The target was a plasmid stabilization protein from Devosia.

Target sequence: MTVTISEEAQGDLESIAYFIGMDNPLRAASFVEELVAHCHTLVDHPLRYPLVPDFEERNLRRMPYRGYSVFYQVTGKDVAVIHILNDARDHRTILES

Starting antibody Fv, with heavy (H:) and light (L:) chains each numbered sequentially: VH: QVQLVQSGAEVKKPGSSVKVSCKASGGSISKSIISWVRQAPGQGLEWMGWIMPISGTTNYAQKFQGRVIITADESSNTAYMELNSLKSEDTAVYYCAKSDVYKSPSGGYRPLFYFAIWGQGTMVTVSS VL: DIVLTQTPLSLPVSLGDQASISCRSSQSPGPLSFLRKVHWYLQKPGQSPKLLIYKTSNRASGVPDRFSGSGSGTDFTLKISRVEAEDLGVYFCSQRNVFLPLTFGAGTKLELK

Backbone model:
């Protein structure tokens, strides 16, 4: 069972870190570490979070964390984190691309 | 084609200041990161700091904090680096380099900290 | 601050040789290691640095396919499969830090034997 953070999700983490880091670089670093650590908890019971409405055919699931949403897929023994987005945003357009 | 053209060589006395300009053509500096890097004779590259002109955000290397001021003037499409309290050790070629700030499909801004476009360099000599 | 250690500092070669240059980051492995990318530049005498490889393994525009980059975590490598005369010069690695200053390695001089 492995958890992989996709190139797009890595870009999301960099954007989150850049946004927070303009005013609070220590908190930006610590928060990204928290998000990454939380992503890796999906190695245990990865199906515990619900499928995203309208994206069930893609097996896309959402794990919330402190104002952010981790979007991921489970394929066999593997978890792929696809996006990590702020909850205040409209995710549909991003997820459809 | 984006080009960066820097101001000419300067000879300075210790204790004085120098201000080097970096003018872009063929593209705007506003959606960029402009970095300043110096190279003392026979030495490697030393990063000094960067500016994101669209927000005015700067970040300086610890070694230069308090002595360096990096600014940008979007109307003239020019970035500037000012180094104060010059010492003989500041004798070097000073480069500006340009990268872009990419707005990702997810809507966040992603700095690109690799530099495809470099200025020609400005020799600053500090001698008594 | 991150220190990037390049080895070797000088690499004498014959034209046609394979060359390999190492860049090692002082930053310990950790949960964010996958975000740490290395970029490679070539500086020829009297010229500004030129970007060769970005984000560890991507060739910049116009860079021949004899150049390749690889690595992860703390260890990164630039390889030249067949050295040509135009490849001679000083190679620098740099590492992006998410917020903190950029760092350059000390350089590796690729020169004829």
């Amino acid at each position: 069972m492995t958890v992989t953070i996709s190139e797009e999700a890595q870009g999301d983490l960099e954007s989150i870190a850049y946004f927070i880091g303009m005013d609070n670089p220590l908190r930006a670093a610590s928060f990204v570490e928290e998000l990454v650590a939380h992503c890796h908890t999906l190695v245990d019971h990865p199906l515990r979070y619900p499928l995203v409405p309208d994206f069930e055919e893609r097996n896309l699931r959402r794990m919330p964390y402190r104002g952010y949403s981790v979007f991921y897929q489970v394929t066999g023994k593997d978890v792929a984190v696809i996006h990590i987005l702020n909850d205040a945003r409209d995710h549909r357009t991003i997820l459809e691309s | 084609q984006v080009q960066l053209v820097q101001s000419g060589a300067e000879v300075k006395k210790p204790g004085s200041s120098v201000k080097v300009s970096c003018k872009a053509s063929g593209g705007s500096i506003s959606k960029s990161i402009i970095s300043w890097v110096r190279q003392a004779p026979g030495q490697g590259l030393e990063w000094m700091g960067w500016i994101m002109p669209i927000s005015g955000t700067t970040n300086y290397a610890q070694k230069f904090q308090g002595r360096v001021i990096i600014t940008a003037d979007e109307s003239s499409n020019t970035a500037y680096m000012e180094l104060n309290s010059l010492k003989s050790e500041d004798t070097a070629v000073y480069y500006c380099a340009k990268s872009d700030v990419y707005k990702s499909p997810s809507g966040g801004y992603r700095p690109l900290f690799y530099f495809a476009i470099w200025g020609q360099g400005t020799m600053v000599t500090v001698s008594s | 601050d991150i220190v990037l250690t390049q080895t070797p500092l000088s690499l004498p070669v014959s034209l046609g040789d394979q060359a390999s240059i190492s860049c090692r980051s002082s930053q310990s492995p950790g949960p964010l290691s996958f975000l740490r990318k290395v970029h490679w530049y070539l500086q020829k005498p009297g010229q500004s640095p030129k970007l060769l490889i970005y984000k560890t393994s991507n060739r910049a525009s116009g860079v021949p396919d004899r150049f390749s980059g690889s690595g992860s975590g703390t260890d990164f490598t630039l390889k030249i499969s067949r050295v040509e005369a135009e490849d001679l010069g000083v190679y620098f690695c740099s590492q992006r830090n998410v917020f903190l200053p950029l760092t350059f390695g000390a350089g590796t001089k690729l020169e004829l034997k």

All structures and effects of sequence changes described here were inferred from computational predictions, not measured.

The first mutant, H:Arg110Tyr, was computed to be flat for binding against the starting design, which remained the reference, meaning the best design so far. In CDR-H3, the arginine had formed a salt bridge with the target's Glu14 (target residues carry no prefix). Tyrosine gave up the charge pair but lay along the helix, against Gly11, Glu14, Ser15 and Tyr18. The broader contact may have offset the lost attraction.

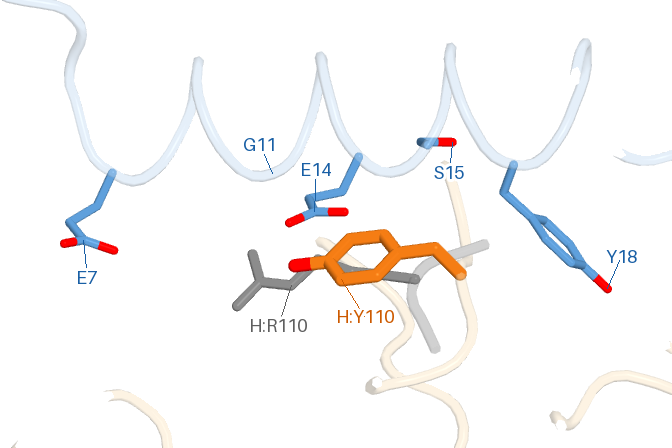
H:Arg110Tyr near Gly11, Glu14, Ser15 and Tyr18, with the old side chain gray, the new one orange and target residues blue. Only one of the repeated predictions is pictured each time, with dashes for its possible hydrogen bonds; the discussion ignores those that don't recur across predictions.

As a result of L:Leu32Phe, predicted affinity decreased, and the swap was dropped. This CDR-L1 leucine had rested on a helical patch formed by Val32, Glu33 and Val36. With phenylalanine, the antibody could not be placed reliably on the target. Both side chains are hydrophobic, so the larger, more rigid ring may have been the difficulty.

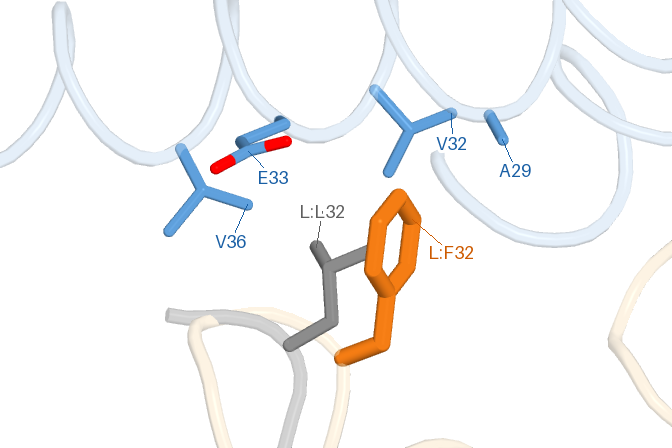
L:Leu32Phe beside Ala29, Val32, Glu33 and Val36.

For H:Ser104Tyr/L:Pro31Asn/L:Leu32Tyr, the predicted verdict was an impaired binder, leaving the reference unchanged. H:Ser104 had only grazed Ser15, and L:Pro31 had brushed Glu33 and Val36, whereas L:Leu32 had been well seated. The mutant's binding geometry was uncertain. Another ring in place of L:Leu32 was a reasonable suspect, although the other swaps could have contributed.

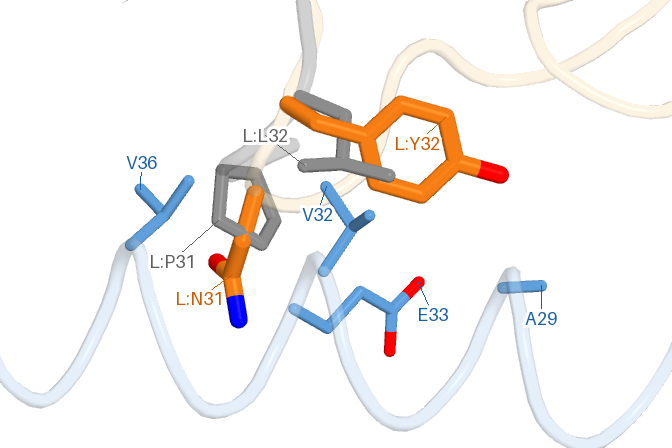
L:Pro31Asn/L:Leu32Tyr with Ala29, Val32, Glu33 and Val36.

Computed against the reference, H:Pro105Arg/H:Arg110Tyr/L:Thr56Val/L:Val98Leu was positive for binding and became the new reference. H:Pro105 had scarcely reached Ile94, while arginine there formed a salt bridge with Glu8. H:Tyr110 again traded a charge pair for broader helix contact, and position L:56 had no lasting target contact before or after. In CDR-L3, L:Val98 had just skimmed Ala17, but the longer leucine settled against the nonpolar Ala29 and Val32, as L:Leu32 lost its contact with Val32. No single swap could be credited with the gain.

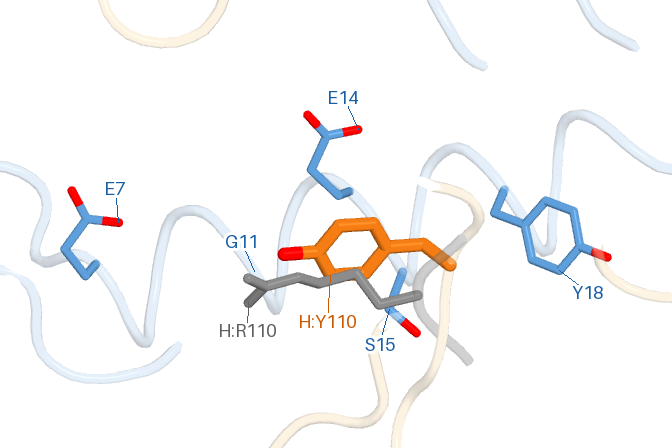
H:Arg110Tyr alongside Glu7, Gly11, Glu14, Ser15 and Tyr18.

With L:Asn97Leu, predicted affinity increased, and the swap was carried forward. Neither side chain at this CDR-L3 position engaged the target steadily, but contacts changed elsewhere. L:Leu32 regained Val32, L:Leu98 reached Glu14, and H:Thr57 exchanged a hydrogen bond to the Met22 backbone for packing against that residue. Meanwhile, H:Met52 lost Met22 and H:Tyr110 lost Tyr18. The benefit was presumably indirect, perhaps arising from how the loop sat.

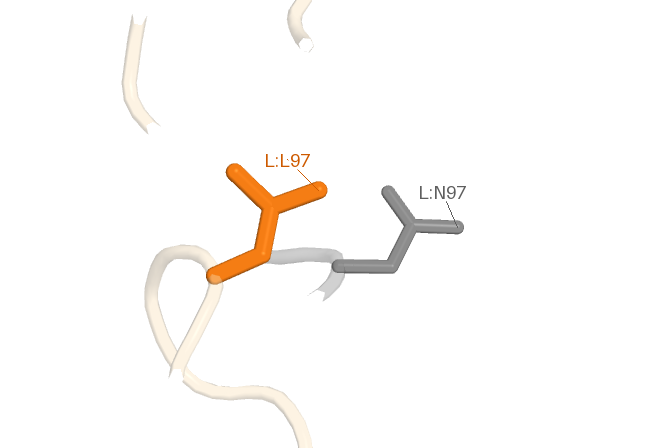
L:Asn97Leu, with no target residue near enough to be drawn.

The mutant H:Pro111Gln/H:Phe113Asp/L:Phe34Pro/L:Phe99Leu was modelled as a roughly equivalent binder and was not kept. H:Pro111 had leaned on Tyr18, L:Phe34 on Ile5, Gln10 and Val36, and L:Phe99 on Tyr18, Gly21 and Pro25. Their replacements made only glancing contacts. H:Asp113 brought a negative charge near Glu14, where phenylalanine had made no regular contact. L:Arg96 also lost its salt bridge to Glu14, and L:Leu32 lost Val32. However, the antibody shifted, bringing H:Trp50 against Pro25 and H:Met52 against Gly21 and Met22, which may have compensated.

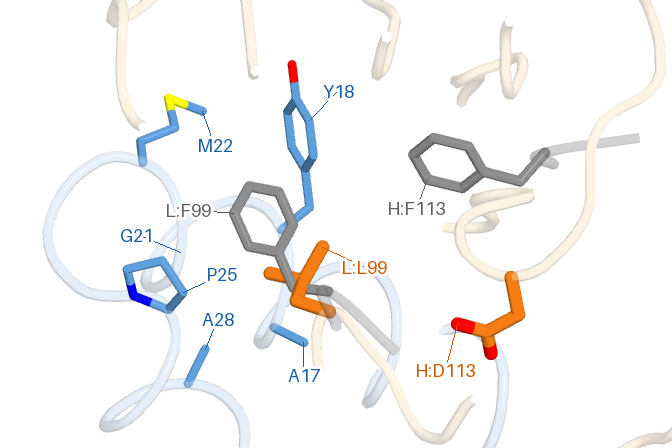
H:Phe113Asp/L:Phe99Leu with Ala17, Tyr18, Gly21, Met22, Pro25 and Ala28.

Relative to the reference, H:Met52Arg/H:Gly108Ile/L:Arg96Trp/L:Phe99Pro was computed to be strongly negative for binding and was discarded. The swaps replaced hydrophobic partners of Tyr18 (H:Met52 and L:Phe99), the arginine paired with Glu14, and a glycine lying lightly against Ser15 and Arg89. No dependable arrangement of the complex emerged, so the damage could not be traced to any one change.

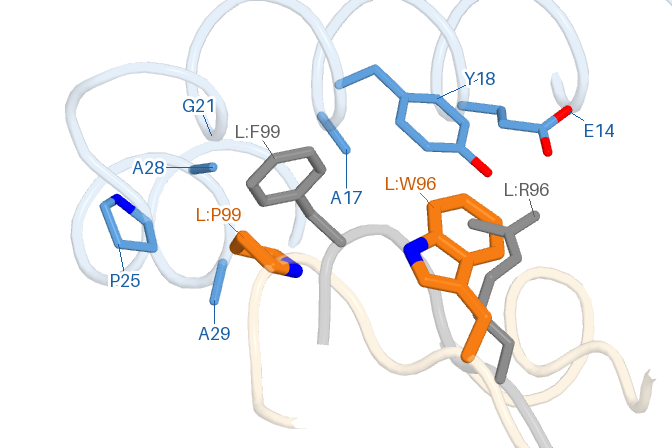
L:Arg96Trp/L:Phe99Pro near Glu14, Ala17, Tyr18, Gly21 and Pro25.

Following H:Ser104Tyr/L:Leu98Glu/L:Phe99Val, expected affinity fell sharply, and the reference stood. H:Ser104 had lacked a stable partner, but L:Leu98 had sat against Glu14, Ala17 and Val32, and L:Phe99 against Tyr18, Gly21 and Pro25. Glutamate would plausibly be unwelcome between nonpolar side chains and another acid. That reading stayed tentative, because the swaps came together and the mutant's placement was unresolved.

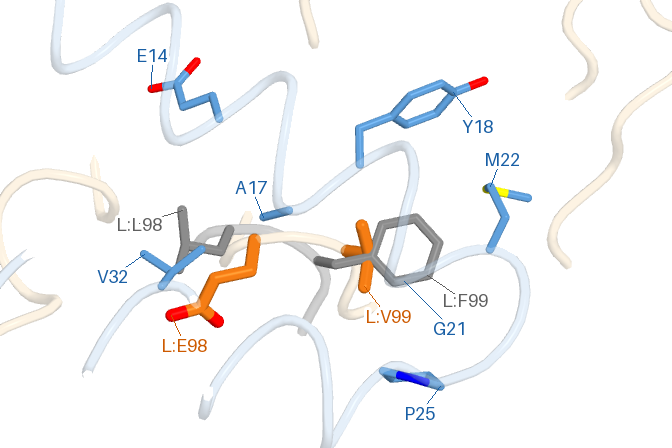
L:Leu98Glu/L:Phe99Val among Glu14, Ala17, Tyr18, Gly21, Pro25 and Val32.

The computed verdict on H:Gly108Ser was a comparable binder, so glycine stayed. It had made only faint contact with Ser15 and Arg89, and serine added a hydrogen bond to Asp12. Polar groups give up bonds to water when they pair with each other, which may explain why the new bond brought no clear benefit.

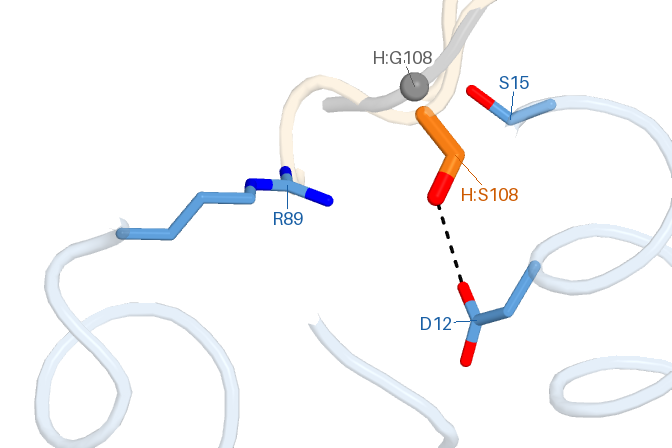
H:Gly108Ser beside Asp12, Ser15 and Arg89.

In the computed comparison with the reference, H:Tyr109Leu was flat for binding and was not adopted. The backbone hydrogen bond to Ser15 survived, leucine gained contact with Tyr18, and H:Thr57 recovered its hydrogen bond to the Met22 backbone. A position that works through its main chain can often accept a different side chain, as this one appeared to.

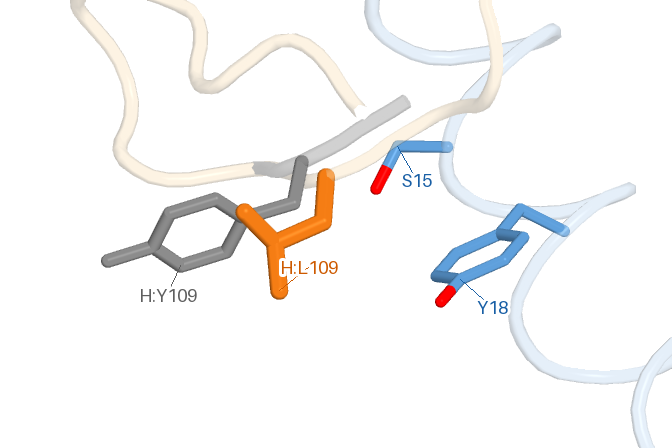
H:Tyr109Leu next to Ser15 and Tyr18.

The swap L:Leu32Asn lowered predicted affinity and was set aside. Asparagine still met Glu33 and Val36 but lost leucine's contact with Val32, and L:Leu98 parted from Glu14. Since asparagine is close to leucine in size, the result suggested that this valine-rich patch preferred a nonpolar partner.

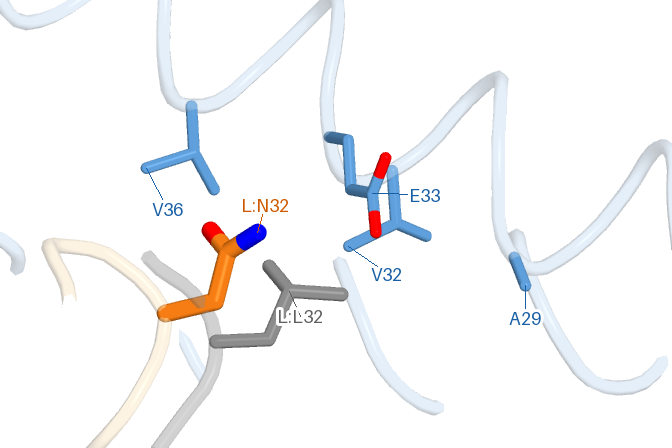
L:Leu32Asn facing Ala29, Val32, Glu33 and Val36.

The reversion H:Arg105Pro gave a binder predicted to be about equivalent, and the reference kept its arginine. Proline lost the salt bridge to Glu8 and made no consistent contact in its place. The bridge therefore seemed to add little, as is common for charge pairs exposed to water.

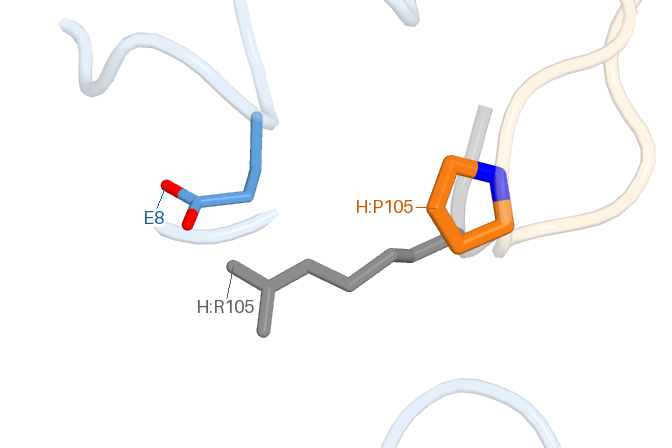
H:Arg105Pro near Glu8.

Computed against the current reference, L:Leu32Phe was negative for binding, as it had been in the starting design, and leucine was retained. This time the contacts could be read: the ring met Val32 and Glu33 but missed Val36. Nearby, L:Leu98 left Glu14 and Ala17 for Ala29. The extra bulk seemed both to fit the patch less well and to disturb a neighbouring loop.

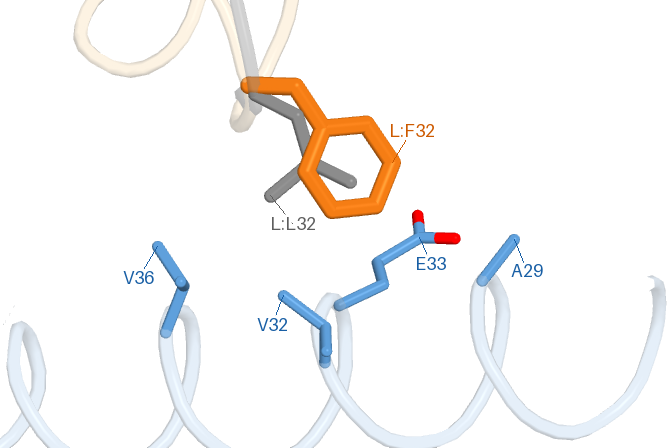
L:Leu32Phe with Ala29, Val32, Glu33 and Val36.

As a result of L:Phe99Leu, modelled affinity increased, and this mutant became the reference. Phenylalanine had spanned Tyr18, Gly21 and Pro25, whereas leucine lay only against Gly21, and H:Thr57 lost its packing with Met22. These losses did not explain the gain. Possibly the smaller, more flexible side chain sat more comfortably over the glycine, where the helix backbone is exposed.

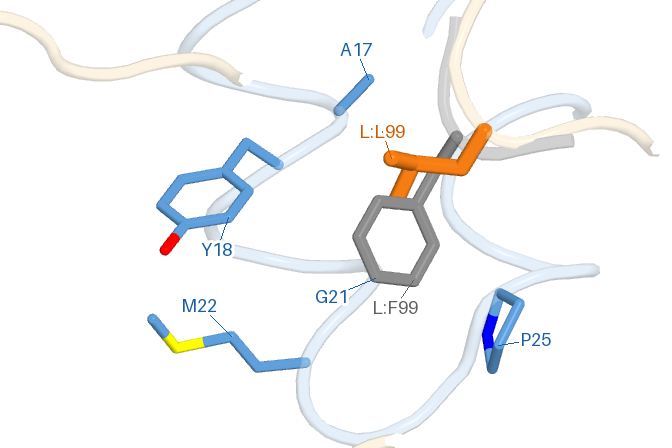
L:Phe99Leu beside Ala17, Tyr18, Gly21, Met22 and Pro25.

For L:Phe34Asn, the prediction was a severely impaired binder, and the swap was rejected. The CDR-L1 phenylalanine had nestled among Ile5, Gln10, Leu13 and Val36, where a strand and helices of the target come together. Asparagine only brushed Ile5 and Gln10. A small polar amide was probably unable to cover this largely hydrophobic site. Proline had also lost these contacts without a net penalty, but only alongside other swaps and a shift of the antibody.

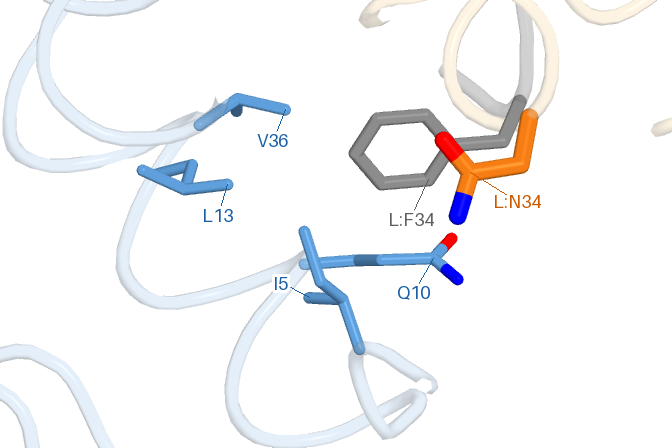
L:Phe34Asn amid Ile5, Gln10, Leu13 and Val36.

Set against the reference, L:Leu35Ile was computed to be strongly negative for binding and was not kept. Both isomers contacted Gln10, but the neighbouring L:Phe34 lost Leu13. Isoleucine branches closer to the backbone and may have altered how CDR-L1 presented that ring, although so small a contact change did not fully account for so large an effect.

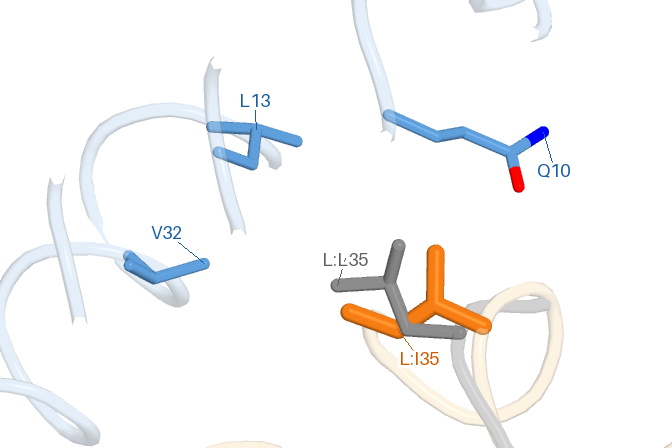
L:Leu35Ile near Gln10, Leu13 and Val32.

With H:Arg105Ser/L:Leu32Ile/L:Leu35Ile/L:Leu100Val, predicted affinity dropped steeply, and the reference was unchanged. H:Ser105 lost the salt bridge and merely skimmed Glu8 and His83, while L:Val100 gave up a slight touch on Ala29. L:Ile32 kept leucine's partners, but L:Ile35 met Glu14 instead of Gln10. Elsewhere, L:Pro31 gained Val36, H:Tyr109 lost Tyr18 and H:Tyr110 lost Ser15. Given its effect alone, L:Leu35Ile could have sufficed for the decline, leaving the other swaps hard to judge.

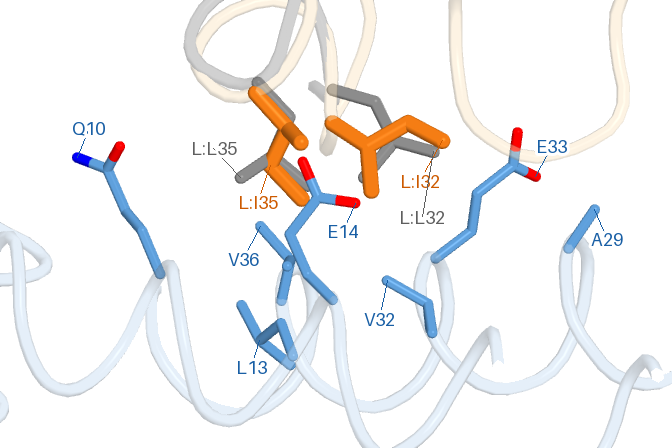
L:Leu32Ile/L:Leu35Ile with Gln10, Leu13, Glu14, Val32, Glu33 and Val36.

The predicted verdict on H:Tyr102Val/L:Pro29Asp/L:Arg96Asn was an improved binder, which became the reference. Positions H:102 and L:29 had no persistent target contact before or after, and L:Asn96 gave up the salt bridge to Glu14 without finding another partner. H:Met52 and H:Thr57 closed against Met22, and L:Pro31 against Glu33, while H:Tyr110 lost Gly11 and Ser15 and L:Phe34 lost Leu13. The loops may have settled more favourably overall, but the contributions of the swaps could not be separated.

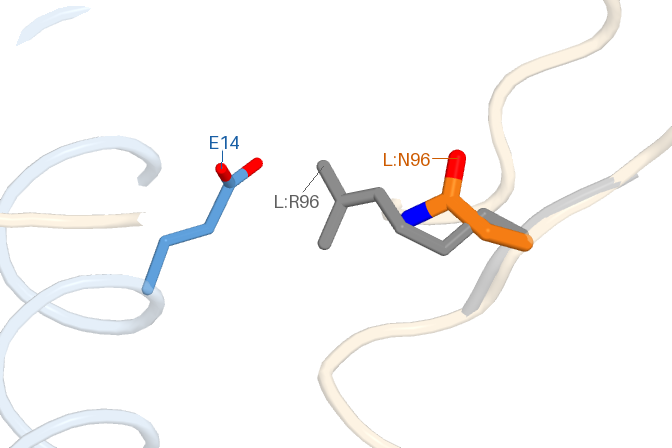
L:Arg96Asn beside Glu14.

That mutant was the best design overall, with a confidently modelled interface and far better predicted binding than the start. It carried H:Tyr102Val/H:Pro105Arg/H:Arg110Tyr in the heavy chain and L:Pro29Asp/L:Thr56Val/L:Arg96Asn/L:Asn97Leu/L:Val98Leu/L:Phe99Leu in the light chain.

Final sequence: VH: QVQLVQSGAEVKKPGSSVKVSCKASGGSISKSIISWVRQAPGQGLEWMGWIMPISGTTNYAQKFQGRVIITADESSNTAYMELNSLKSEDTAVYYCAKSDVVKSRSGGYYPLFYFAIWGQGTMVTVSS VL: DIVLTQTPLSLPVSLGDQASISCRSSQSDGPLSFLRKVHWYLQKPGQSPKLLIYKVSNRASGVPDRFSGSGSGTDFTLKISRVEAEDLGVYFCSQNLLLLPLTFGAGTKLELK

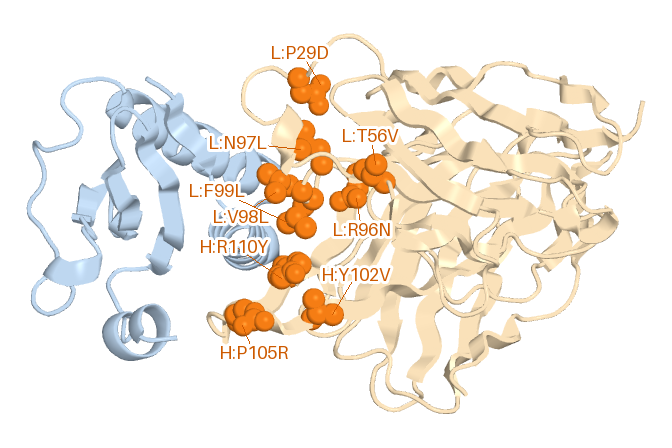
The whole final complex, with the target pale blue, the binder pale orange and side chains that differ from the start as orange spheres.

Against this target, the predictions favoured hydrophobic side chains of closely matched shape, most clearly in CDR-L1. They preferred leucine at L:32 against Val32, Glu33 and Val36, phenylalanine at L:34 against Ile5, Gln10 and Val36, and leucine at L:35 against Gln10. In CDR-L3 they favoured a run of leucines. L:Leu97, apparently acting indirectly, and L:Leu99, over Gly21, each helped as single swaps. L:Leu98 covered Glu14, Ala17 and Val32, though its contribution was never isolated.

The heavy chain of the best design surrounded Tyr18 with H:Met52, H:Val101, H:Tyr109 and H:Pro111. It also supplied hydrogen bonds from H:Thr57 to Met22, from H:Ser106 to Asp12 and Arg89, and from H:Tyr109 to Ser15. Most of these positions were not varied alone, so their importance rested on the modelled structure. Single swaps at H:105, H:108, H:109 and H:110 made little difference, and the individual salt bridges to Glu8 and Glu14 appeared dispensable.

The predictions argued against an aromatic or polar residue at L:32, a small polar one at L:34, and even the seemingly conservative isoleucine at L:35. With less certainty, because the swaps came in groups, they also discouraged a charge at L:98 or H:52 and proline or valine at L:99.